The target is an SCP2 domain protein from Halobacteria.

Target sequence: MSIAFPSEGDEWIEMYGELLDDNDDYTEAGSGWGVGFNGDFVFIIEPDDAYDGDPLYFFLGLEDGSCTDAYQVADPDDEEYGFIFRGPYSNWKRLFQGELGPVDGMMSGEFDIEGDMQKILQYSQAAVEMTETGRDIDTDFEY

Starting antibody Fv, with each chain numbered sequentially: VH: QVQLVESGAEVKKPGSSVKVSCKASGGILRSDMYSWVRQAPGRGLEWMGRFIPVLDTTNYAQNFPGRVTITADKSTSTVYMELRSLTSDDTAVYYCARERLREGLDVWGQGTMVTVSS VL: AIRMTQSPSTLSASVGDRVTITCRASQTIFRMLAWYQQKPGKAPKLLIYDASKLHSGVPSRFSGSGSGTEFTLTISSLQPDDFATYYCQQTDPMLPSTFGQGTRLEIK

The predicted pose of the binder on its target:
Amino acid sequence: MSIAFPSEGDEWIEMYGELLDDNDDYTEAGSGWGVGFNGDFVFIIEPDDAYDGDPLYFFLGLEDGSCTDAYQVADPDDEEYGFIFRGPYSNWKRLFQGELGPVDGMMSGEFDIEGDMQKILQYSQAAVEMTETGRDIDTDFEY
Amino acid sequence: QVQLVESGAEVKKPGSSVKVSCKASGGILRSDMYSWVRQAPGRGLEWMGRFIPVLDTTNYAQNFPGRVTITADKSTSTVYMELRSLTSDDTAVYYCARERLREGLDVWGQGTMVTVSS
Amino acid sequence: AIRMTQSPSTLSASVGDRVTITCRASQTIFRMLAWYQQKPGKAPKLLIYDASKLHSGVPSRFSGSGSGTEFTLTISSLQPDDFATYYCQQTDPMLPSTFGQGTRLEIK
Repeated sequence: MSIAFPSEGDEWIEMYGELLDDNDDYTEAGSGWGVGFNGDFVFIIEPDDAYDGDPLYFFLGLEDGSCTDAYQVADPDDEEYGFIFRGPYSNWKRLFQGELGPVDGMMSGEFDIEGDMQKILQYSQAAVEMTETGRDIDTDFEY
Repeated sequence: QVQLVESGAEVKKPGSSVKVSCKASGGILRSDMYSWVRQAPGRGLEWMGRFIPVLDTTNYAQNFPGRVTITADKSTSTVYMELRSLTSDDTAVYYCARERLREGLDVWGQGTMVTVSS
Repeated sequence: AIRMTQSPSTLSASVGDRVTITCRASQTIFRMLAWYQQKPGKAPKLLIYDASKLHSGVPSRFSGSGSGTEFTLTISSLQPDDFATYYCQQTDPMLPSTFGQGTRLEIK
């Protein structure tokens, strides 16, 4: 059964977190992440020409190859995180449909990154596995 | 299309230094990295180091201890490699090459022959 | 530094043959591996990146596979233009990079 995105965003990110925590390739690639620093993310899905609704915010707890939390939040300022991954709805759709790579998206400016870029690049394989996990969700992209 | 143009061939004495330039026609982009790779006559490829513009940093092969410096001038779109304390074993063609992150060296300069003769 | 070991060092083959060249990394590099072709007097040419992705303009008879520590380059049906030296490279941007020692593919 597919998950509607963005209207079922909370179900979507919860499924994502479960699949990521069960992904052995991510477990290996993400080993060491968040050890000695705050490795938690906020994903921000911004409106664009295709999607004119409110922004979506997902909190994602990541530590040492595990996904410890995954939920939708109303206000990211209520969360403590080390990193932000922000982009318009259409670029998130392209990412999870296999039309945009995560490293390419970060470097081209199609996504905005806040946080320690050296850490992100050191874990570029983990970013690939995170993207593949999102591609494994049966998503009904509404826009 | 990006092109890399290197400086001309050089003949050097042992103990001296050489500095090879590499001009990138499309500029030094945030998404690109620049490596230096050398090849002695009849030998394999030997990676020397890279410049990472997004981090404004370099990393180097361990087999050139303290002898290699890679720098960049973004205003002139030029990357430089300096190799110090030359010996005849440093006689080689020196290539600059562009790599996109994780995508390998897809654009190569024409190569600069450096000859170190006593 | 991650050591990259290619085999064989030299390979003799005929036009039309299927050939396989292997590359082993001393520790996991995931899929961060590239393959290059080099002809005498010329700069290397990128063939394959990310272990299996074909670089633009490279003929489809070239393919790459593998992950972790073991990788292969395959040429499905050799053409005269394919007699060259081939190199693998570990491409992790945050580590010092290394090339394999090369495989010279010669006409039998």

The structures and binding effects described here, however reasonable they look, are computed and have not been measured.

## Trial 1: light I29V

The starting design serves as the first template. Light I29, in CDR-L1, has no lasting contact with the target, and I29V shortens it by one carbon. The calculation is indifferent to the replacement, and the template stays as it is. Valine also stays clear of the target, and its similar branched shape probably serves the loop equally well.

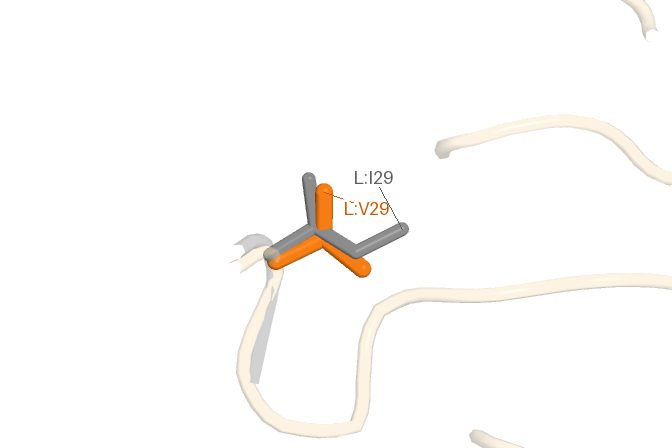
Light I29V, with the old side chain in gray and the new in orange; target residues, blue in the close-ups, are too distant to appear here. In every panel, a dashed line is a polar contact in that particular model; the text follows the consensus of the predictions, so the two can differ.

## Trial 2: light L95I

L95I exchanges light L95, a CDR-L3 residue that does not steadily touch the target, for its isomer. The variant is neither favored nor disfavored, so leucine remains. Isoleucine gains no contact, which suggests that the position of the branch matters little here.

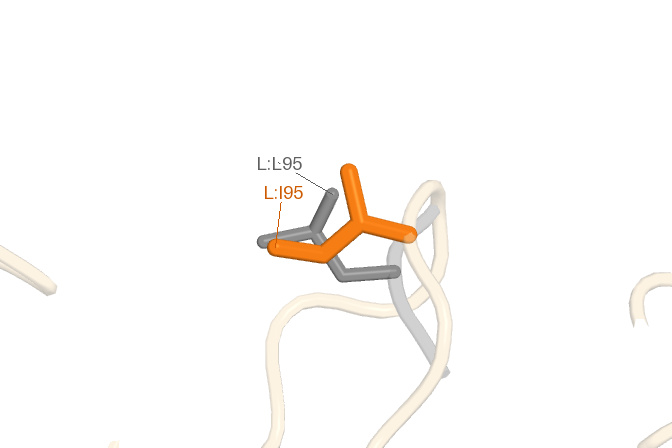
Light L95I, with no target residue near enough to be drawn.

## Trial 3: heavy L101I

Heavy L101, in CDR-H3, rests against target V103 and L121. L101I keeps its size and hydrophobicity but moves the branch nearer the backbone. The calculation favors this replacement, and it enters the template.

Isoleucine retains target V103 and meets M107 in place of L121. A β-branched side chain may fit this nonpolar surface better or restrain the loop in a useful shape, although the exchange of partners does not itself establish why it is preferred.

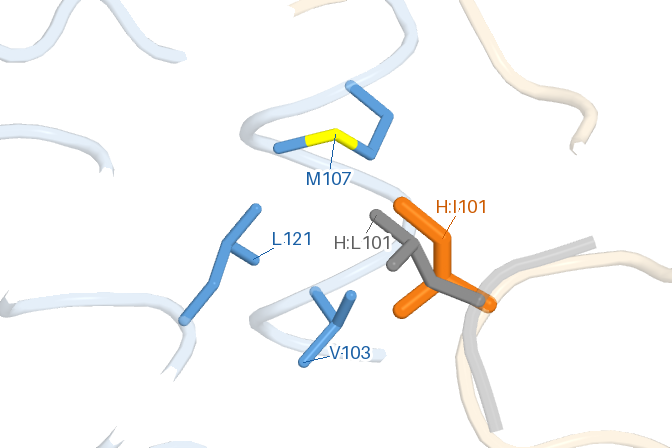
Heavy L101I beside target V103, M107 and L121.

## Trial 4: heavy R30E + V54P + R100G

In the template, heavy R30 of CDR-H1 donates hydrogen bonds to the backbone of target M106 and M107. Heavy V54 of CDR-H2 lies against M107, and heavy R100 of CDR-H3 grazes target D104. R30E + V54P + R100G is strongly disfavored by the calculation and is dropped.

Glutamate only brushes target M107, proline maintains the contact that valine made, and glycine has no stable partner. The salt bridge from light R31 to target E129 also disappears. A carboxylate cannot replace arginine as a hydrogen-bond donor, and removing both arginines makes the binder more negative toward an acidic target. Proline and glycine may also disturb their loops, so the loss cannot be assigned to any one replacement.

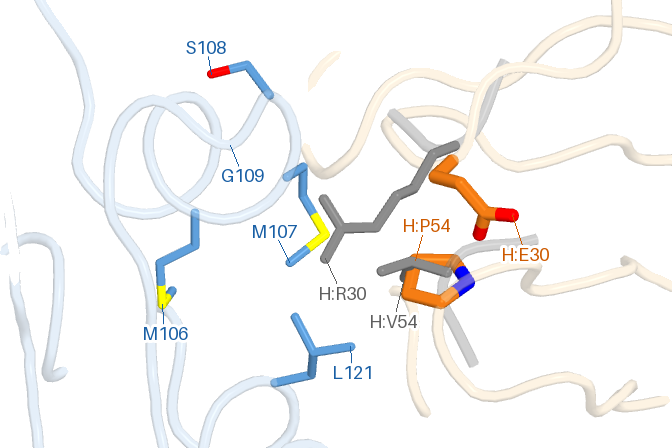
Heavy R30E + V54P with target M106, M107, S108, G109 and L121.

## Trial 5: heavy L29S + I101F + R102L and light L95I

Heavy I101 touches target V103 and M107. Its neighbor R102 forms hydrogen bonds with target S124 and Q125 and lies along Q125 and V128, while heavy L29 and light L95 have no regular partners on the target. The calculation strongly disfavors the four replacements together, leaving the template unchanged.

Phenylalanine reaches target V103, M107 and L121, but leucine at heavy 102 merely rests against S124, without hydrogen bonds. The other two new residues stay out of contact, and heavy L55 loses target M117. The missing polar bonds are a likely cost, and the bulky ring may add to it by displacing its neighbors.

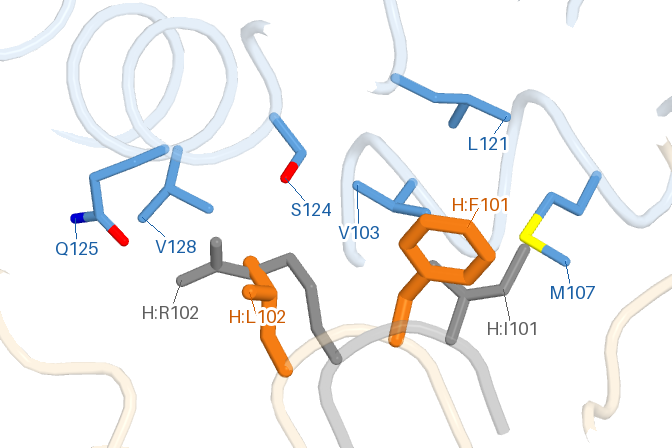
Heavy I101F + R102L with target V103, M107, L121, S124, Q125 and V128.

## Trial 6: heavy R30N + L55V + I101L

R30N replaces the heavy-chain arginine bonded to the target backbone, and L55V shortens a CDR-H2 residue seated against target M117, Q118 and L121. I101L restores the original leucine beside target V103 and M107. The combination is disfavored and is not carried forward.

Asparagine makes only glancing contact with target M107, apparently too short to preserve the backbone bonds. Valine keeps the same partners, and leucine touches target V103, M107 and L121. Both the lost bonds and the reversal of trial 3 may contribute. Since leucine also reaches M107 here, that contact alone is unlikely to explain the earlier preference for isoleucine.

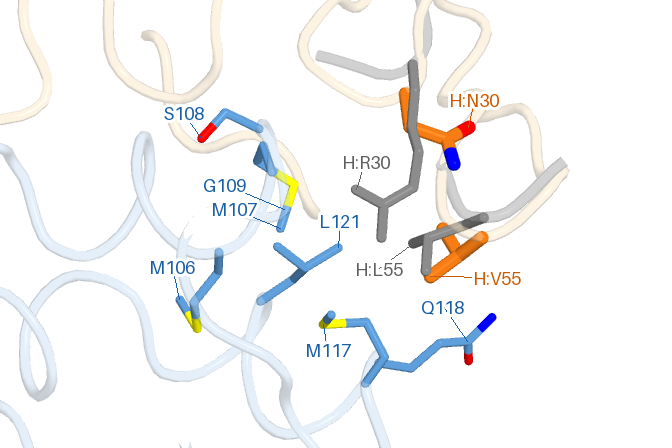
Heavy R30N + L55V with target residues including M106, M107, M117, Q118 and L121.

## Trial 7: heavy S31M

Heavy S31 is a small CDR-H1 residue lying directly against target M107, and S31M puts a long hydrophobic chain in its place. The result is strongly disfavored, and serine is retained.

Methionine still touches target M107, but the binder shifts, and M107 loses both its backbone bond from heavy R30 and its contact with heavy V54. There is probably too little room for the longer chain. Pairing two nonpolar groups offers little if it pushes the surrounding contacts apart.

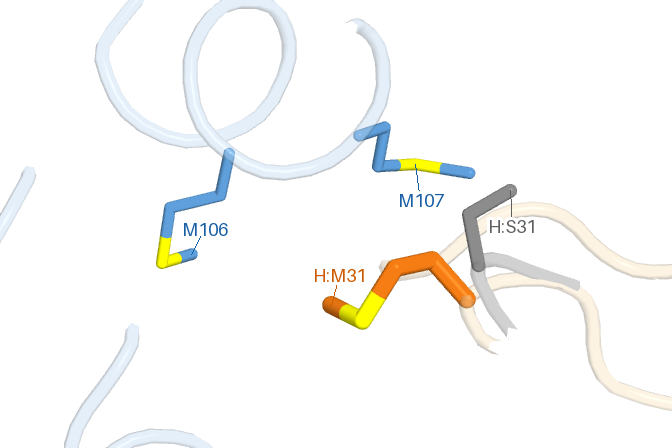
Heavy S31M near target M106 and M107, with the template superimposed on the variant's pose.

## Trial 8: light F30Y

The ring of light F30, in CDR-L1, sits against target E28, A29 and Q125, all in helices. F30Y adds only a hydroxyl group. The calculation strongly disfavors it, and the template keeps phenylalanine.

Tyrosine holds on to target Q125 alone, and the binder moves. Heavy R102 no longer lies along Q125, and the salt bridge between light R31 and target E129 breaks. The site seems to lack either the space or a suitable polar partner for the hydroxyl, with consequences that extend to both chains.

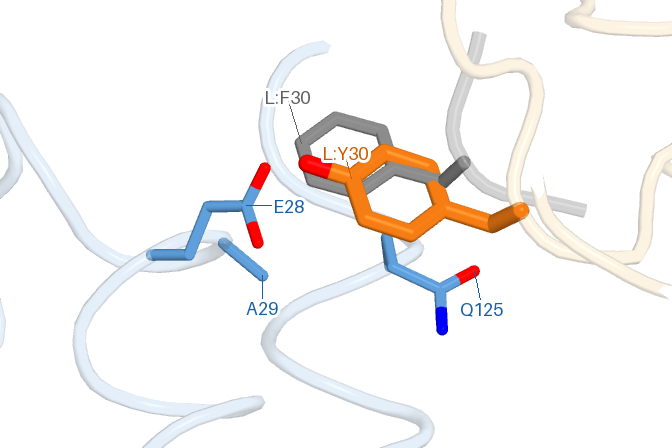
Light F30Y with target E28, A29 and Q125.

## Trial 9: light I29V

Light I29V is now made in the template containing heavy I101, where light I29 still has no persistent target contact. Once more the calculation shows no real preference, and isoleucine stays. Valine again finds no partner, consistent with a position that tolerates a small change despite being next to the sensitive light F30.

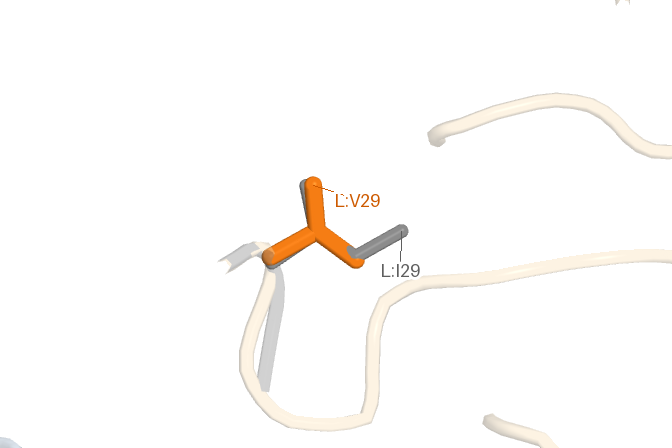
Light I29V, with no target residue within drawing range.

## Trial 10: light F30A

F30A removes the ring with which light F30 meets target E28, A29 and Q125. This replacement is strongly disfavored and is set aside.

The variant cannot be placed reliably on the target, so its contacts are unknown. A methyl group presumably cannot cover the surface that the ring covered. Together with the tyrosine result, this points to a site suited to a large, wholly nonpolar ring.

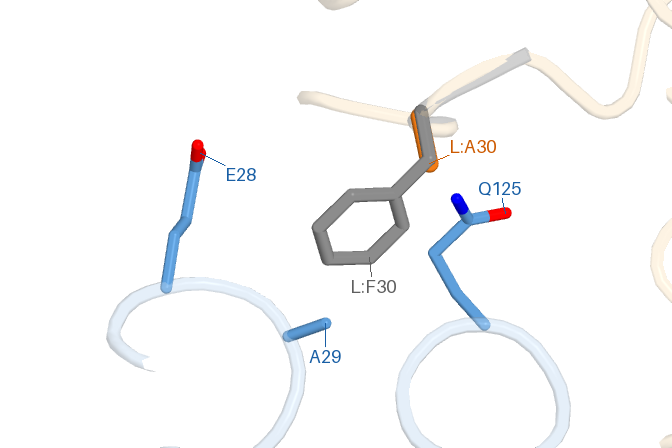
Light F30A, laid onto the template's pose, with target E28, A29 and Q125.

## Trial 11: heavy V54L and light F30L + R31P + M94Q

All four positions touch the target. Heavy V54 meets M107, light F30 meets E28, A29 and Q125, and light R31 pairs with E129. Light M94, in CDR-L3, lies across target Q118, L121 and Q122. The calculation disfavors the set by a wide margin, and the template stands.

No dependable arrangement of the complex emerges. Leucine lacks the flat ring, proline cannot form the salt bridge and may bend CDR-L1, and glutamine brings a polar amide toward target L121. Any of these could matter, as could the extra bulk at heavy 54, and the trial does not separate them.

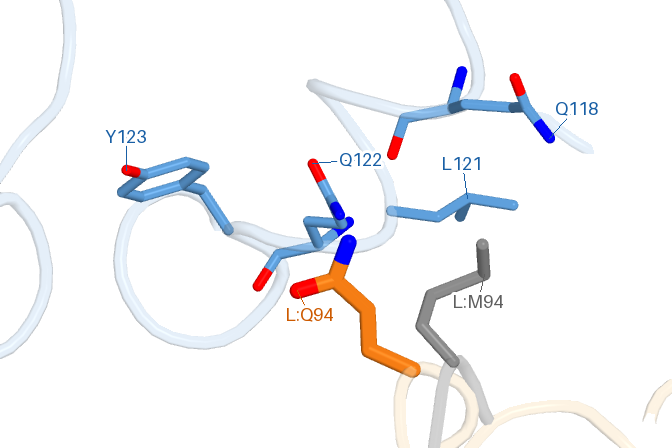
Light M94Q, laid onto the template's pose, with target Q118, L121, Q122 and Y123.

## Trial 12: heavy L55F

L55F enlarges heavy L55 where it contacts target M117, Q118 and L121. The variant is strongly disfavored by the calculation, so leucine is kept.

Phenylalanine touches the same residues, while elsewhere heavy R102 loses its close fit against target Q125. The rigid ring may alter how the neighboring loops settle, but the contacts alone do not account for so large a penalty.

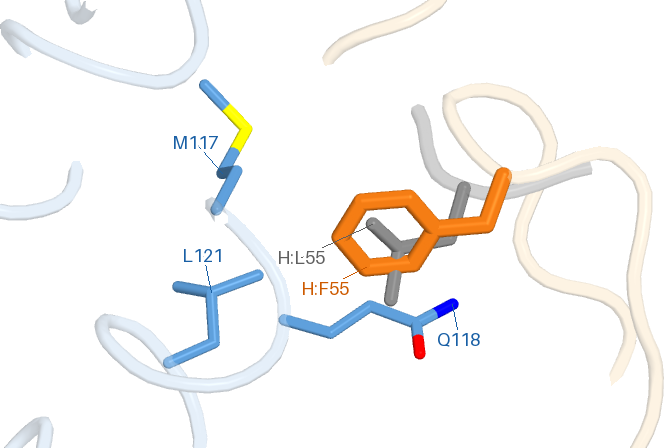
Heavy L55F with target M117, Q118 and L121.

## Trial 13: heavy L29S + E103R + L105M and light K53S

Heavy E103, in CDR-H3, holds a negative charge close to the negative target D104, and E103R reverses that charge. Heavy L29, heavy L105 and light K53, in CDR-H1, CDR-H3 and CDR-L2 respectively, make no sustained target contact. The calculation favors this combination, and all four replacements join the template.

Heavy R103 forms a salt bridge with target D104, while the other new residues remain out of contact. Turning repulsion into attraction is the most evident explanation, though it is not tested alone and the other replacements could act indirectly. The gain comes even though heavy R30 loses its bond to the backbone of target M107, so that bond appears dispensable in this setting.

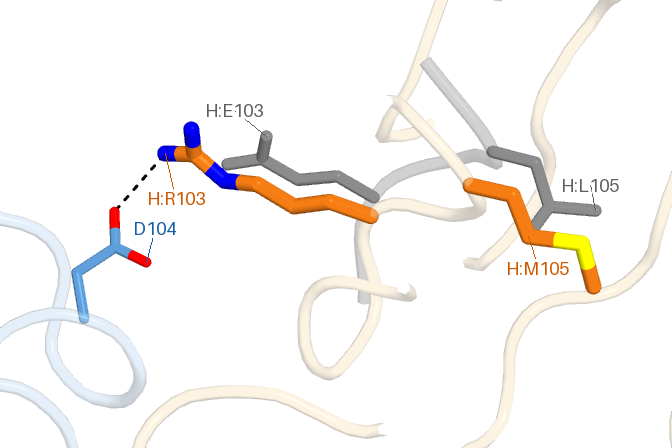
Heavy E103R + L105M with target D104.

## Trial 14: heavy R30K and light H55Q + L95I

In the new template, heavy R30 only skims target M107, and R30K preserves its positive charge. Light H55, in CDR-L2, and light L95 have no consistent target partners. The three replacements are together favored by the calculation and are adopted.

Lysine touches target M107 just as lightly, and neither light-chain residue gains a contact, so the contacts leave the improvement unexplained. Light L95I was neutral alone in trial 2, but its effect in this template is not isolated.

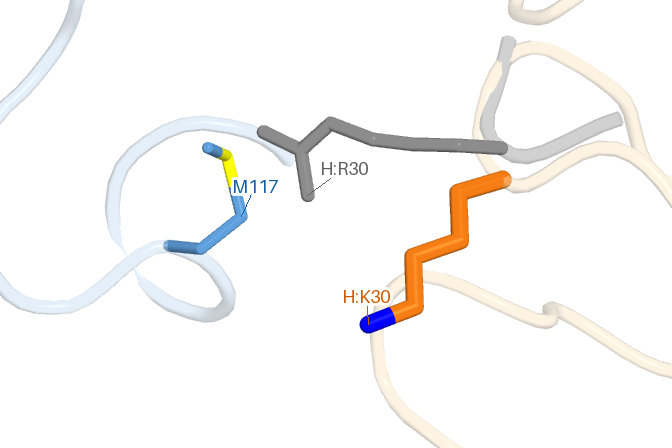
Heavy R30K with target M117.

## What the target asks of a binder

The best design is the product of trial 14, which the calculation strongly favors over the start and models with a confident interface. It carries heavy L29S + R30K + L101I + E103R + L105M and light K53S + H55Q + L95I.

Final sequence: VH: QVQLVESGAEVKKPGSSVKVSCKASGGISKSDMYSWVRQAPGRGLEWMGRFIPVLDTTNYAQNFPGRVTITADKSTSTVYMELRSLTSDDTAVYYCARERIRRGMDVWGQGTMVTVSS VL: AIRMTQSPSTLSASVGDRVTITCRASQTIFRMLAWYQQKPGKAPKLLIYDASSLQSGVPSRFSGSGSGTEFTLTISSLQPDDFATYYCQQTDPMIPSTFGQGTRLEIK

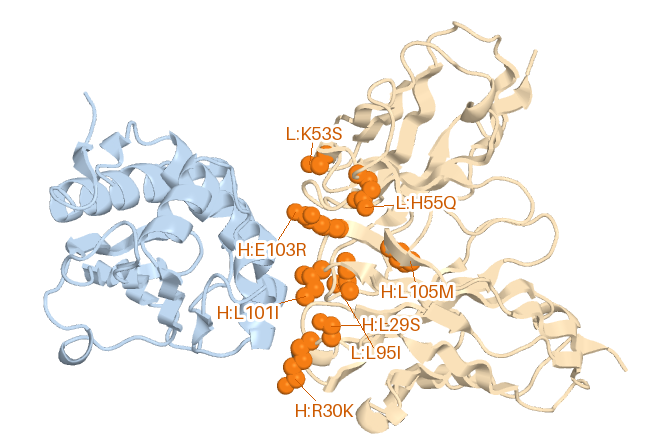
The whole final complex, with the target in pale blue, the binder in pale orange and the side chains that differ from the start as orange spheres.

The predictions favor closely fitted side chains over the nonpolar surface formed by target V103, M107, M117 and L121. Isoleucine is preferred to leucine at heavy 101, leucine to phenylalanine at heavy 55, and the small serine to methionine at heavy 31. Light M94 extends this cover across target Q118, L121 and Q122, although it is never varied alone. At light 30, against target E28, A29 and Q125, the preference is for an unsubstituted phenyl ring.

Among polar contacts, the favored designs keep heavy R102 hydrogen-bonded to target S124 and Q125, and the best places a positive heavy R103 opposite target D104. The evidence for both comes from combined replacements. The early bonds made by heavy R30 and light R31 are not among the main contacts of the final model.

Predicted binding suffers when bulk is added at heavy 31 or 55, or when the ring at light 30 is removed or hydroxylated. More tentatively, the predictions argue against an acidic residue facing target D104 and against giving up the hydrogen-bond donor at heavy 102.